# Mutating a minibinder against a Methanobrevibacter Brix domain protein

The target, a probable Brix domain-containing ribosomal biogenesis protein: MLISTSRKPSQKTRKFCKNLAHSTGSTSVNRGKMNMRELLLKALELDEFNLAVVNELKGNPSKITFYSNKGEVLLVILIGASLEFEKLNIAPSKLKIVSHVKKLDVLSEILDIELADKAEDNYILISSDDDLVAKINFINKFGDKTNFQINVKKILEGTHE

The 63-residue starting binder: HMTIEERGRELLARAERNIPDDPEFVGRLIDILERHMAAGTLTRKILELNEFLLNEVIKEAAQ

A model of the two together, with the target as the first chain:
């Protein structure tokens, strides 16, 4: 997946996109003046197909819109990110997703990452929470939970087909 | 009924005819097709996205 942003992103949003790219085996690119057509071409040039655009609120990453390779909206989530460290120790080629939130199972297809019922290490954990739609945690190749956490506050647009 | 390689050659020829519409953007579409054809890595997904973007260029140029 290709990851980019709204124009003129904050340093926090830039760092979030780099961590998301590392944690999912995706590629992050600067938005610059690219429109949607140019972003899709950039994705195709880099052998990425789906596109994520991160929007911010008051300099914080706050919304992710996931697009198909034809620019169709696949998923829209409102987020908060708990972002601290760069040492994620994730092996992107061996990632799995363990999901306990069915509405977010579509991230497997969007990210091209296999769903598994369970995993010991090197996986993305999507869990329910009392105050959130979900929490997304990243378990490194040593089985340790990283400090990178995405809080899903709301799903604005879910999967369809 | 066309193979992936036959579809690739046809799309490449079509892209080449439409270079004047947006020479840099269409040139990048051509480079992508040629790279995958040479490597034997051309897929239906690559063809469909490349064709979609070429159609968008042609549509915008007609406006």
């Amino acid at each position: 997946m290709l990851i980019s942003t709204s124009r003129k992103p904050s340093q926090k949003t830039r760092k979030f996109c780099k961590n998301l790219a590392h944690s999912t085996g995706s590629t992050s690119v600067n938005r610059g003046k690219m429109n949607m057509r140019e972003l899709l071409l950039k994705a195709l040039e880099l052998d990425e197909f789906n596109l994520a655009v991160v929007n911010e609120l008051k300099g914080n990453p706050s919304k992710i819109t996931f697009y198909s390779n034809k620019g169709e909206v696949l998923l829209v989530i409102l987020i908060g990110a708990s972002l601290e460290f760069e040492k994620l120790n994730i092996a992107p080629s061996k990632l799995k997703i363990v999901s306990h939130v069915k509405k977010l199972d579509v991230l497997s297809e969007i990210l091209d990452i296999e769903l598994a019922d369970k995993a010991e290490d090197n996986y993305i954990l999507i869990s329910s929470d009392d105050d959130l739609v979900a929490k997304i945690n990243f378990i490194n190749k040593f089985g340790d939970k990283t400090n990178f956490q995405i809080n899903v506050k709301k799903i604005l647009e879910g999967t369809h087909e | 009924h066309m193979t992936i390689e036959e579809r690739g050659r046809e799309l490449l020829a079509r892209a080449e005819r439409n270079i004047p519409d947006d020479p840099e953007f269409v040139g990048r579409l051509i480079d992508i097709l040629e790279r995958h054809m040479a490597a034997g890595t051309l897929t239906r997904k690559i063809l469909e996205l490349n064709e979609f973007l070429l159609n968008e260029v042609i549509k915008e140029a007609a406006q």

The site was a target helix running through R37 to E45, plus loop residues D47, F49, N69 and K70. Binder helices 2 and 3 covered its hydrophobic L40, L41 and L44, with salt bridges at either end. All structures and binding effects here were computed, not measured in a lab.

Each mutant was compared with its parent, the best design up to that point.

## Around target L44 and F49

According to the structural model, I to V at position 32 increased binding. On helix 2, both side chains packed against target L44 and E45. Elsewhere, binder L49 gained contact with target F49, while binder L29 lost target L41. Dropping a methyl group may have let the helices settle differently. This mutant became the parent.

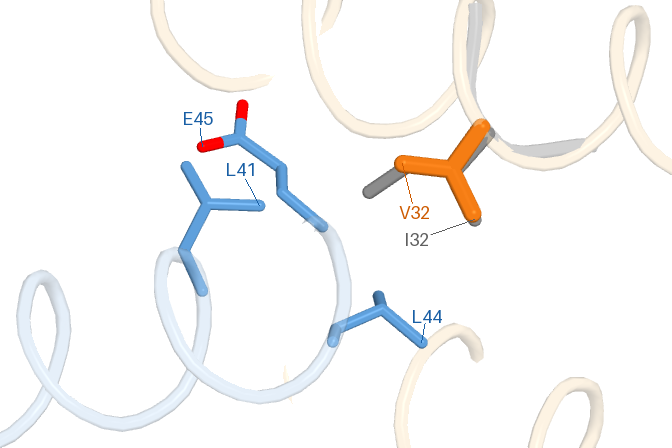
I to V at binder position 32 near target L41, L44 and E45, with the old side chain gray, the new one orange and target residues blue. In every panel, a dashed line is a polar contact in that particular model; the text follows the consensus of the predictions, so the two can differ.

Carrying L to F at position 49, the binder was predicted to bind better than the parent. The leucine on helix 3 had touched target L44, F49 and N69. Phenylalanine kept those and reached target L40 and A43, and binder L29 regained target L41. The larger ring probably filled this hydrophobic patch more completely. The mutation was carried forward alongside V32.

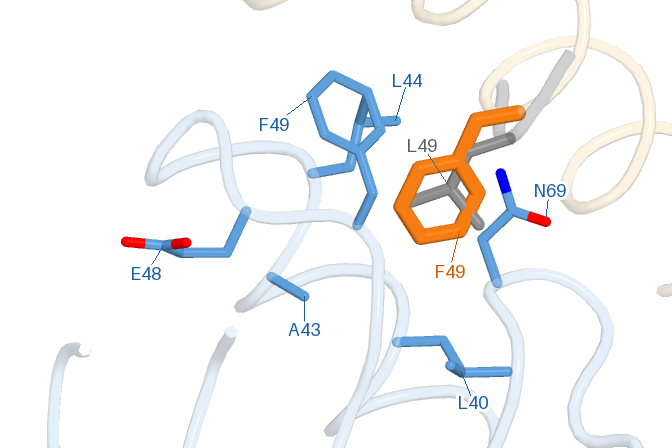
L to F at binder position 49, with target L40, A43, L44, E48, F49 and N69.

Honestly, I to L at position 46 looked like a wash in the predictions, so the parent stayed. Either isomer on helix 3 rested against target F49, suggesting that branching mattered little here.

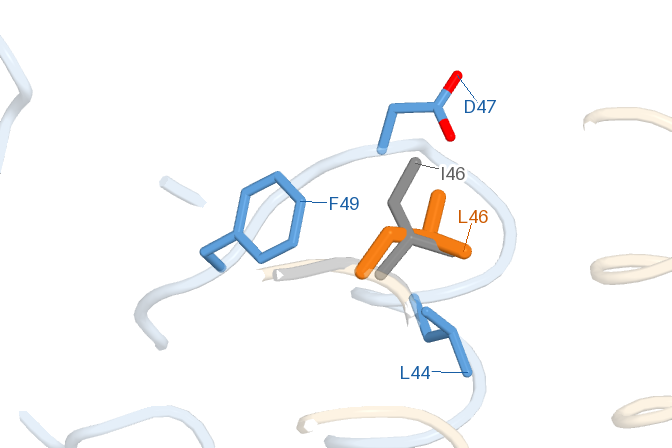
I to L at binder position 46, with target L44, D47 and F49.

## Along target L41 and E45

With L to I at position 29, predicted binding was weaker, and the mutation was dropped. Leucine on helix 2 had packed against target L41, which isoleucine only grazed. Branching closer to the backbone may have fitted poorly. The lost contact alone was an incomplete explanation, since the earlier valine mutant had improved without it.

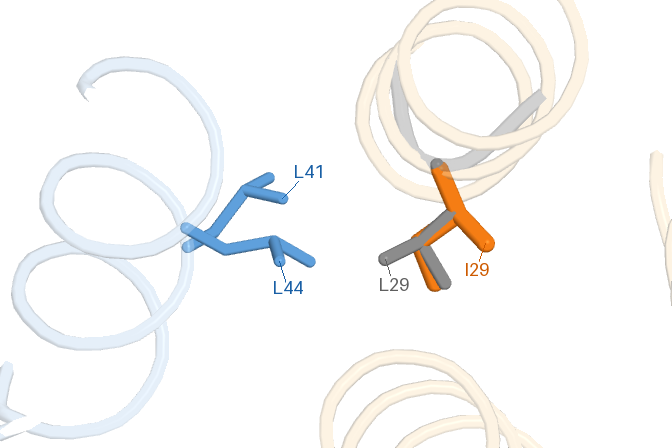
L to I at binder position 29, with target L41 and L44.

Our calculations indicated that V to R at position 32 strongly disfavored complex formation, and valine was kept. Arginine still contacted target L44 and E45 and added a salt bridge to target D47, while binder R35 lost its hydrogen bond to the target E45 backbone. Fitting a long, charged side chain against a leucine probably cost more than the bridge repaid.

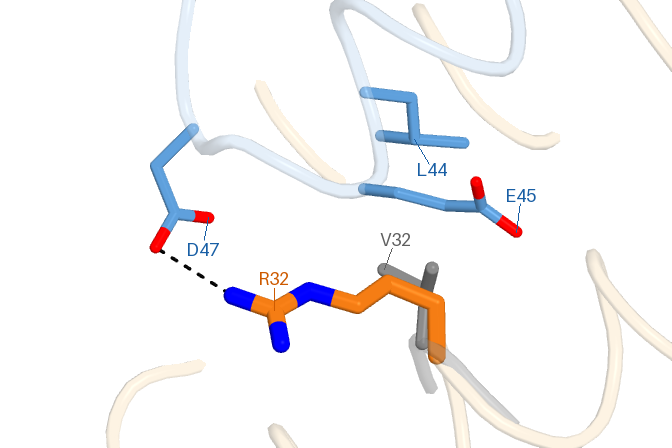
V to R at binder position 32, with target L44, E45 and D47.

In the model, L to F at position 53 sharply decreased binding and was discarded. This helix 3 leucine had sat against target L40 and L41, and the ring added L44. However, binder F25 lost target E38, binder L29 lost target L41, and binder F49 lost target L40. Extra bulk in the middle of the interface seemed to push neighboring contacts apart.

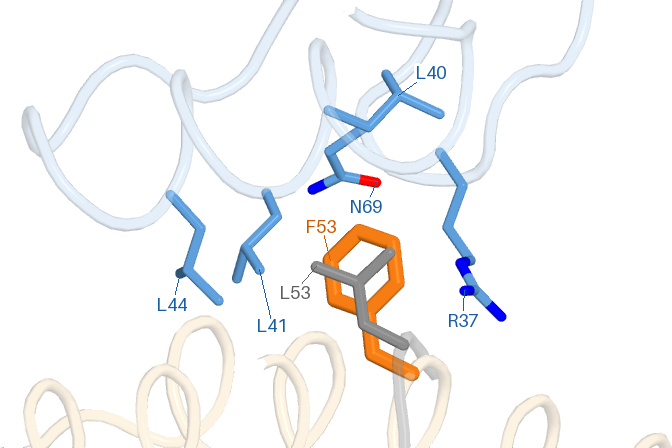
L to F at binder position 53, with target R37, L40, L41, L44 and N69.

## The rim and outer surface

Carrying R to E at position 35, the binder was expected to bind like the parent, which was retained. The helix 2 arginine had formed a salt bridge with target D47 and a hydrogen bond to the target E45 backbone. Glutamate made no lasting contact. Those bonds apparently contributed little, perhaps because water competes well at an edge, so losing the hydrogen bond was unlikely to explain the result with R32.

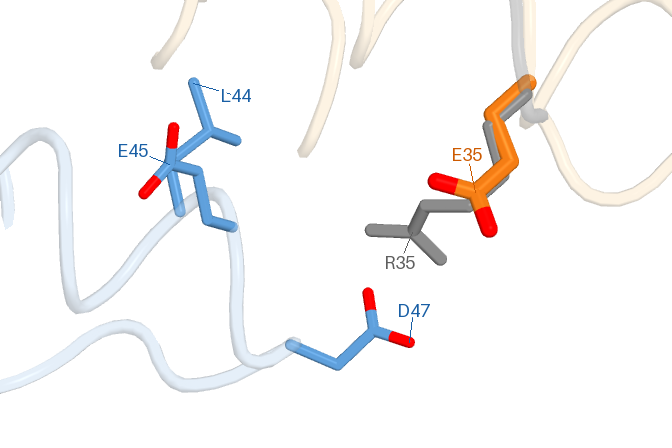
R to E at binder position 35, with target L44, E45 and D47.

The mutant with K to D at position 45 looked like a computed tie and was not kept. Both residues on helix 3 leaned on target F49. Neither had a salt bridge to the target, which may be why reversing the charge was tolerated.

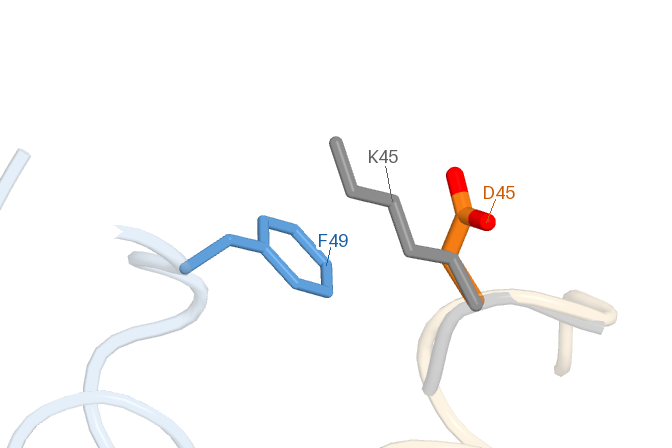
K to D at binder position 45, beside target F49.

With T to S at position 3, predicted binding was about the same, and the parent stood. This loop position near the N-terminus had no stable target contact with either residue.

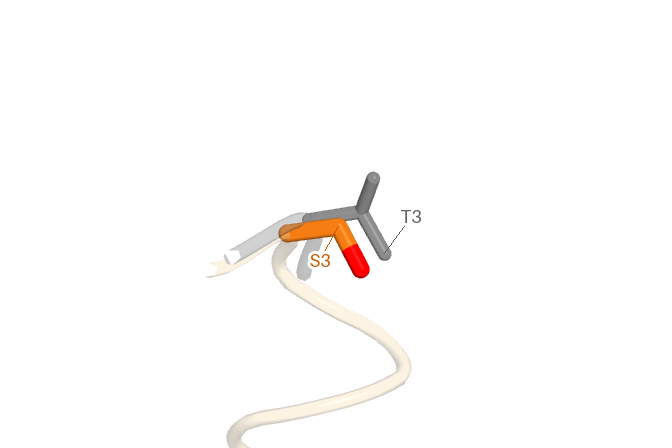
T to S at binder position 3, with no target residue close enough to draw.

The calculations found E to A at position 56 roughly neutral toward complex formation, so it was left out. Despite its complementary charge, the helix 3 glutamate had only brushed target R37, as did alanine. There was seemingly little to lose.

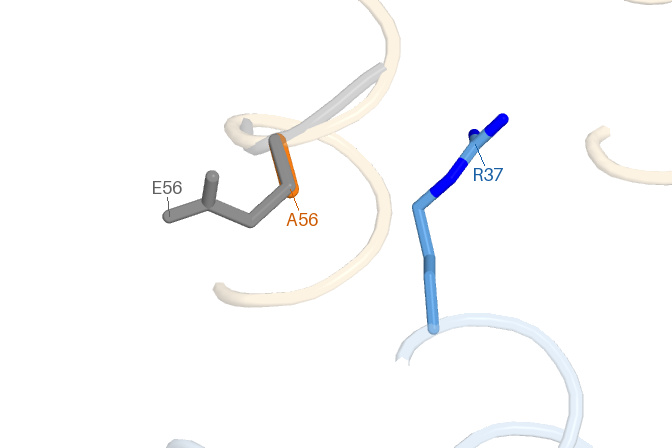
E to A at binder position 56, beside target R37.

## Around target R37, L40 and L41

According to the model, F to Y at position 49 decreased binding, and phenylalanine stayed. Tyrosine still packed against target L40, L44, F49 and N69 and hydrogen-bonded to the L40 backbone, but it lost target A43. Burying a hydroxyl means stripping away its water, and that cost or a shifted ring may have outweighed the new bond.

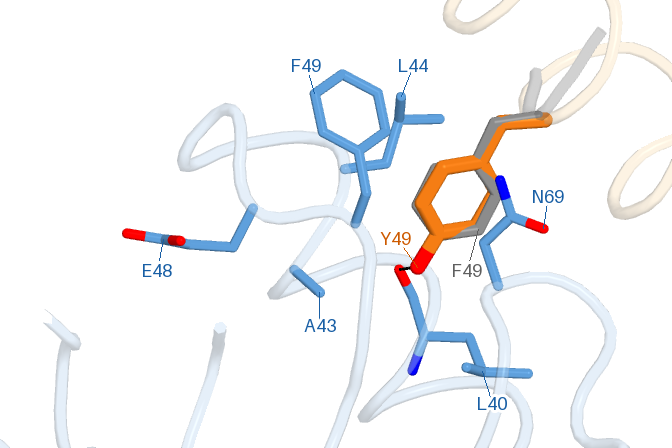
F to Y at binder position 49, with target L40, A43, L44, E48, F49 and N69.

Carrying D to W at position 22, the binder was predicted to bind worse than the parent, so this mutant was set aside. The loop aspartate had formed a salt bridge with target R37, whereas tryptophan hardly reached it. Binder F25 also lost target E38. The missing charge, the added bulk or both could have been responsible.

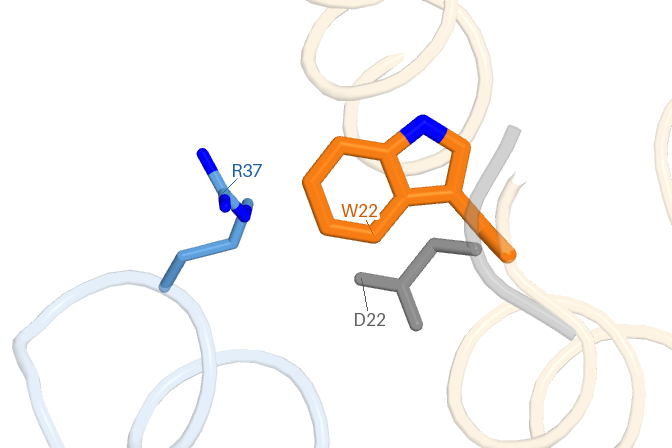
D to W at binder position 22, beside target R37.

F to Y at position 25 came out about even in the predictions and was not adopted. The helix 2 ring kept its packing on target R37, E38 and L41 and added a hydrogen bond to the R37 backbone. Binder R28 also gained a salt bridge to target E38. The contacts did not explain why these additions brought no benefit.

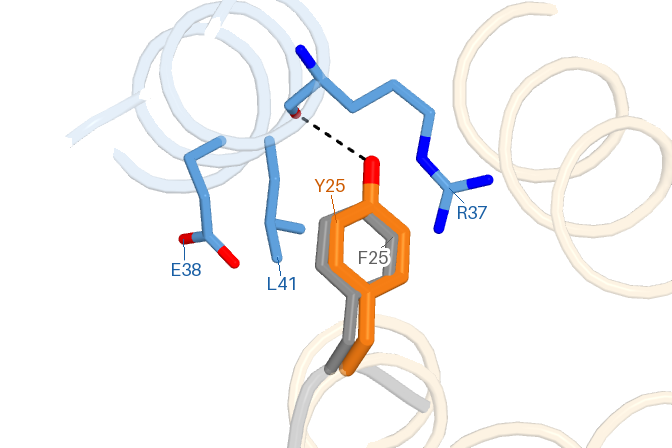
F to Y at binder position 25, with target R37, E38 and L41.

With D to L at position 21, modelled binding hardly moved, and the parent was unchanged. Unlike neighboring D22, this helix 1 residue had no persistent target contact, and leucine found none either.

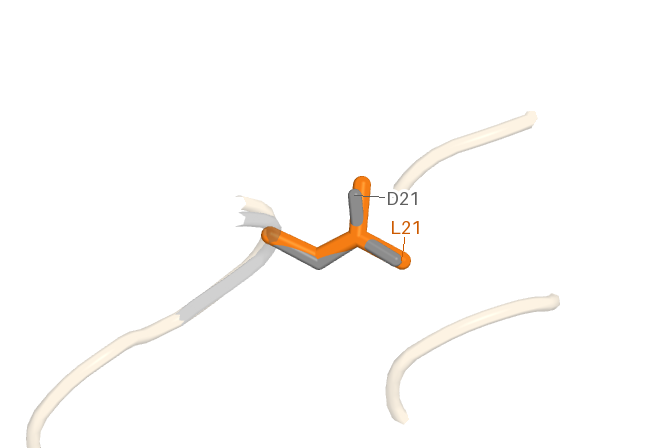
D to L at binder position 21, with no target residue close enough to draw.

Our calculations indicated that L to Y at position 29 heavily disfavored complex formation, so leucine remained. Despite its size, tyrosine barely met target L41, where leucine had packed, and binder F25 lost target E38. Together with the isoleucine result, this suggested a space suited to leucine's particular shape.

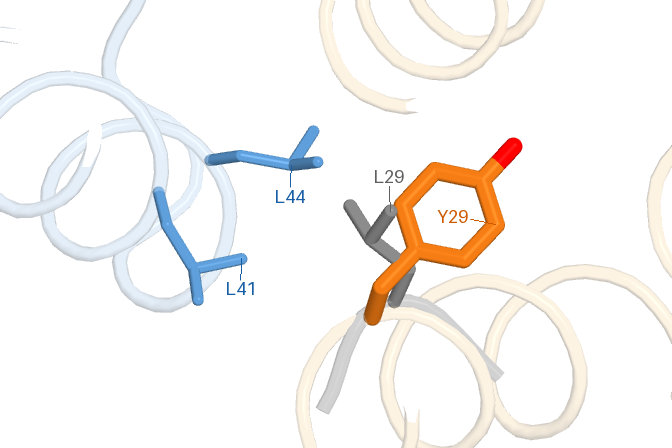
L to Y at binder position 29, with target L41 and L44.

In the structural model, F to V at position 25 left binding essentially unaffected, and it was not carried forward. Valine kept target L41 but gave up R37 and E38. Binder V57 also lost target R37, while binder R28 gained packing against target E45. The ring thus seemed dispensable, making its lost E38 contact a weak explanation for the earlier setbacks.

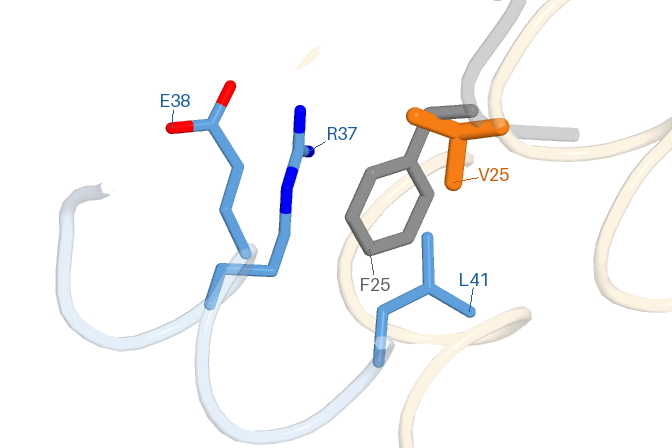
F to V at binder position 25, with target R37, E38 and L41.

## What this target wants from a binder

The best design combined I to V at position 32 with L to F at position 49. It had a confidently modelled interface and was predicted to bind far better than the start.

Its sequence: HMTIEERGRELLARAERNIPDDPEFVGRLIDVLERHMAAGTLTRKILEFNEFLLNEVIKEAAQ

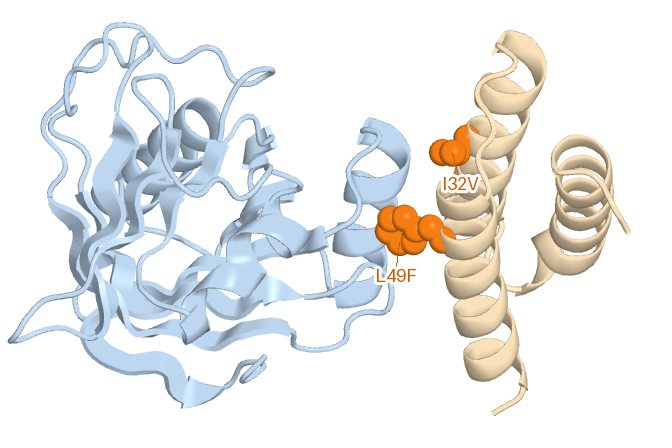
The final complex, with the target pale blue, the binder pale orange and the side chains that differ from the start as orange spheres.

The predictions favored closely fitted hydrophobic side chains over target L40, L41 and L44. On the binder, that meant small, nonpolar valine at 32, phenylalanine at 49 reaching target A43, and leucines at 29 and 53. They also favored keeping binder D22 opposite target R37, though only tryptophan was tried in its place.

Binder positions 25, 35, 45 and 46 contacted the target but tolerated the substitutions tried, as did the more peripheral 3, 21 and 56. Other contacting residues, including binder R28, H36 and E60, were never mutated, so their importance remained open.

The predictions argued against aromatic rings at 29 or 53, isoleucine at 29, arginine at 32 and a hydroxyl on the ring at 49. No mutant that added a hydrogen bond or salt bridge improved predicted binding, so the calculations favored getting the shape of the hydrophobic core to fit first.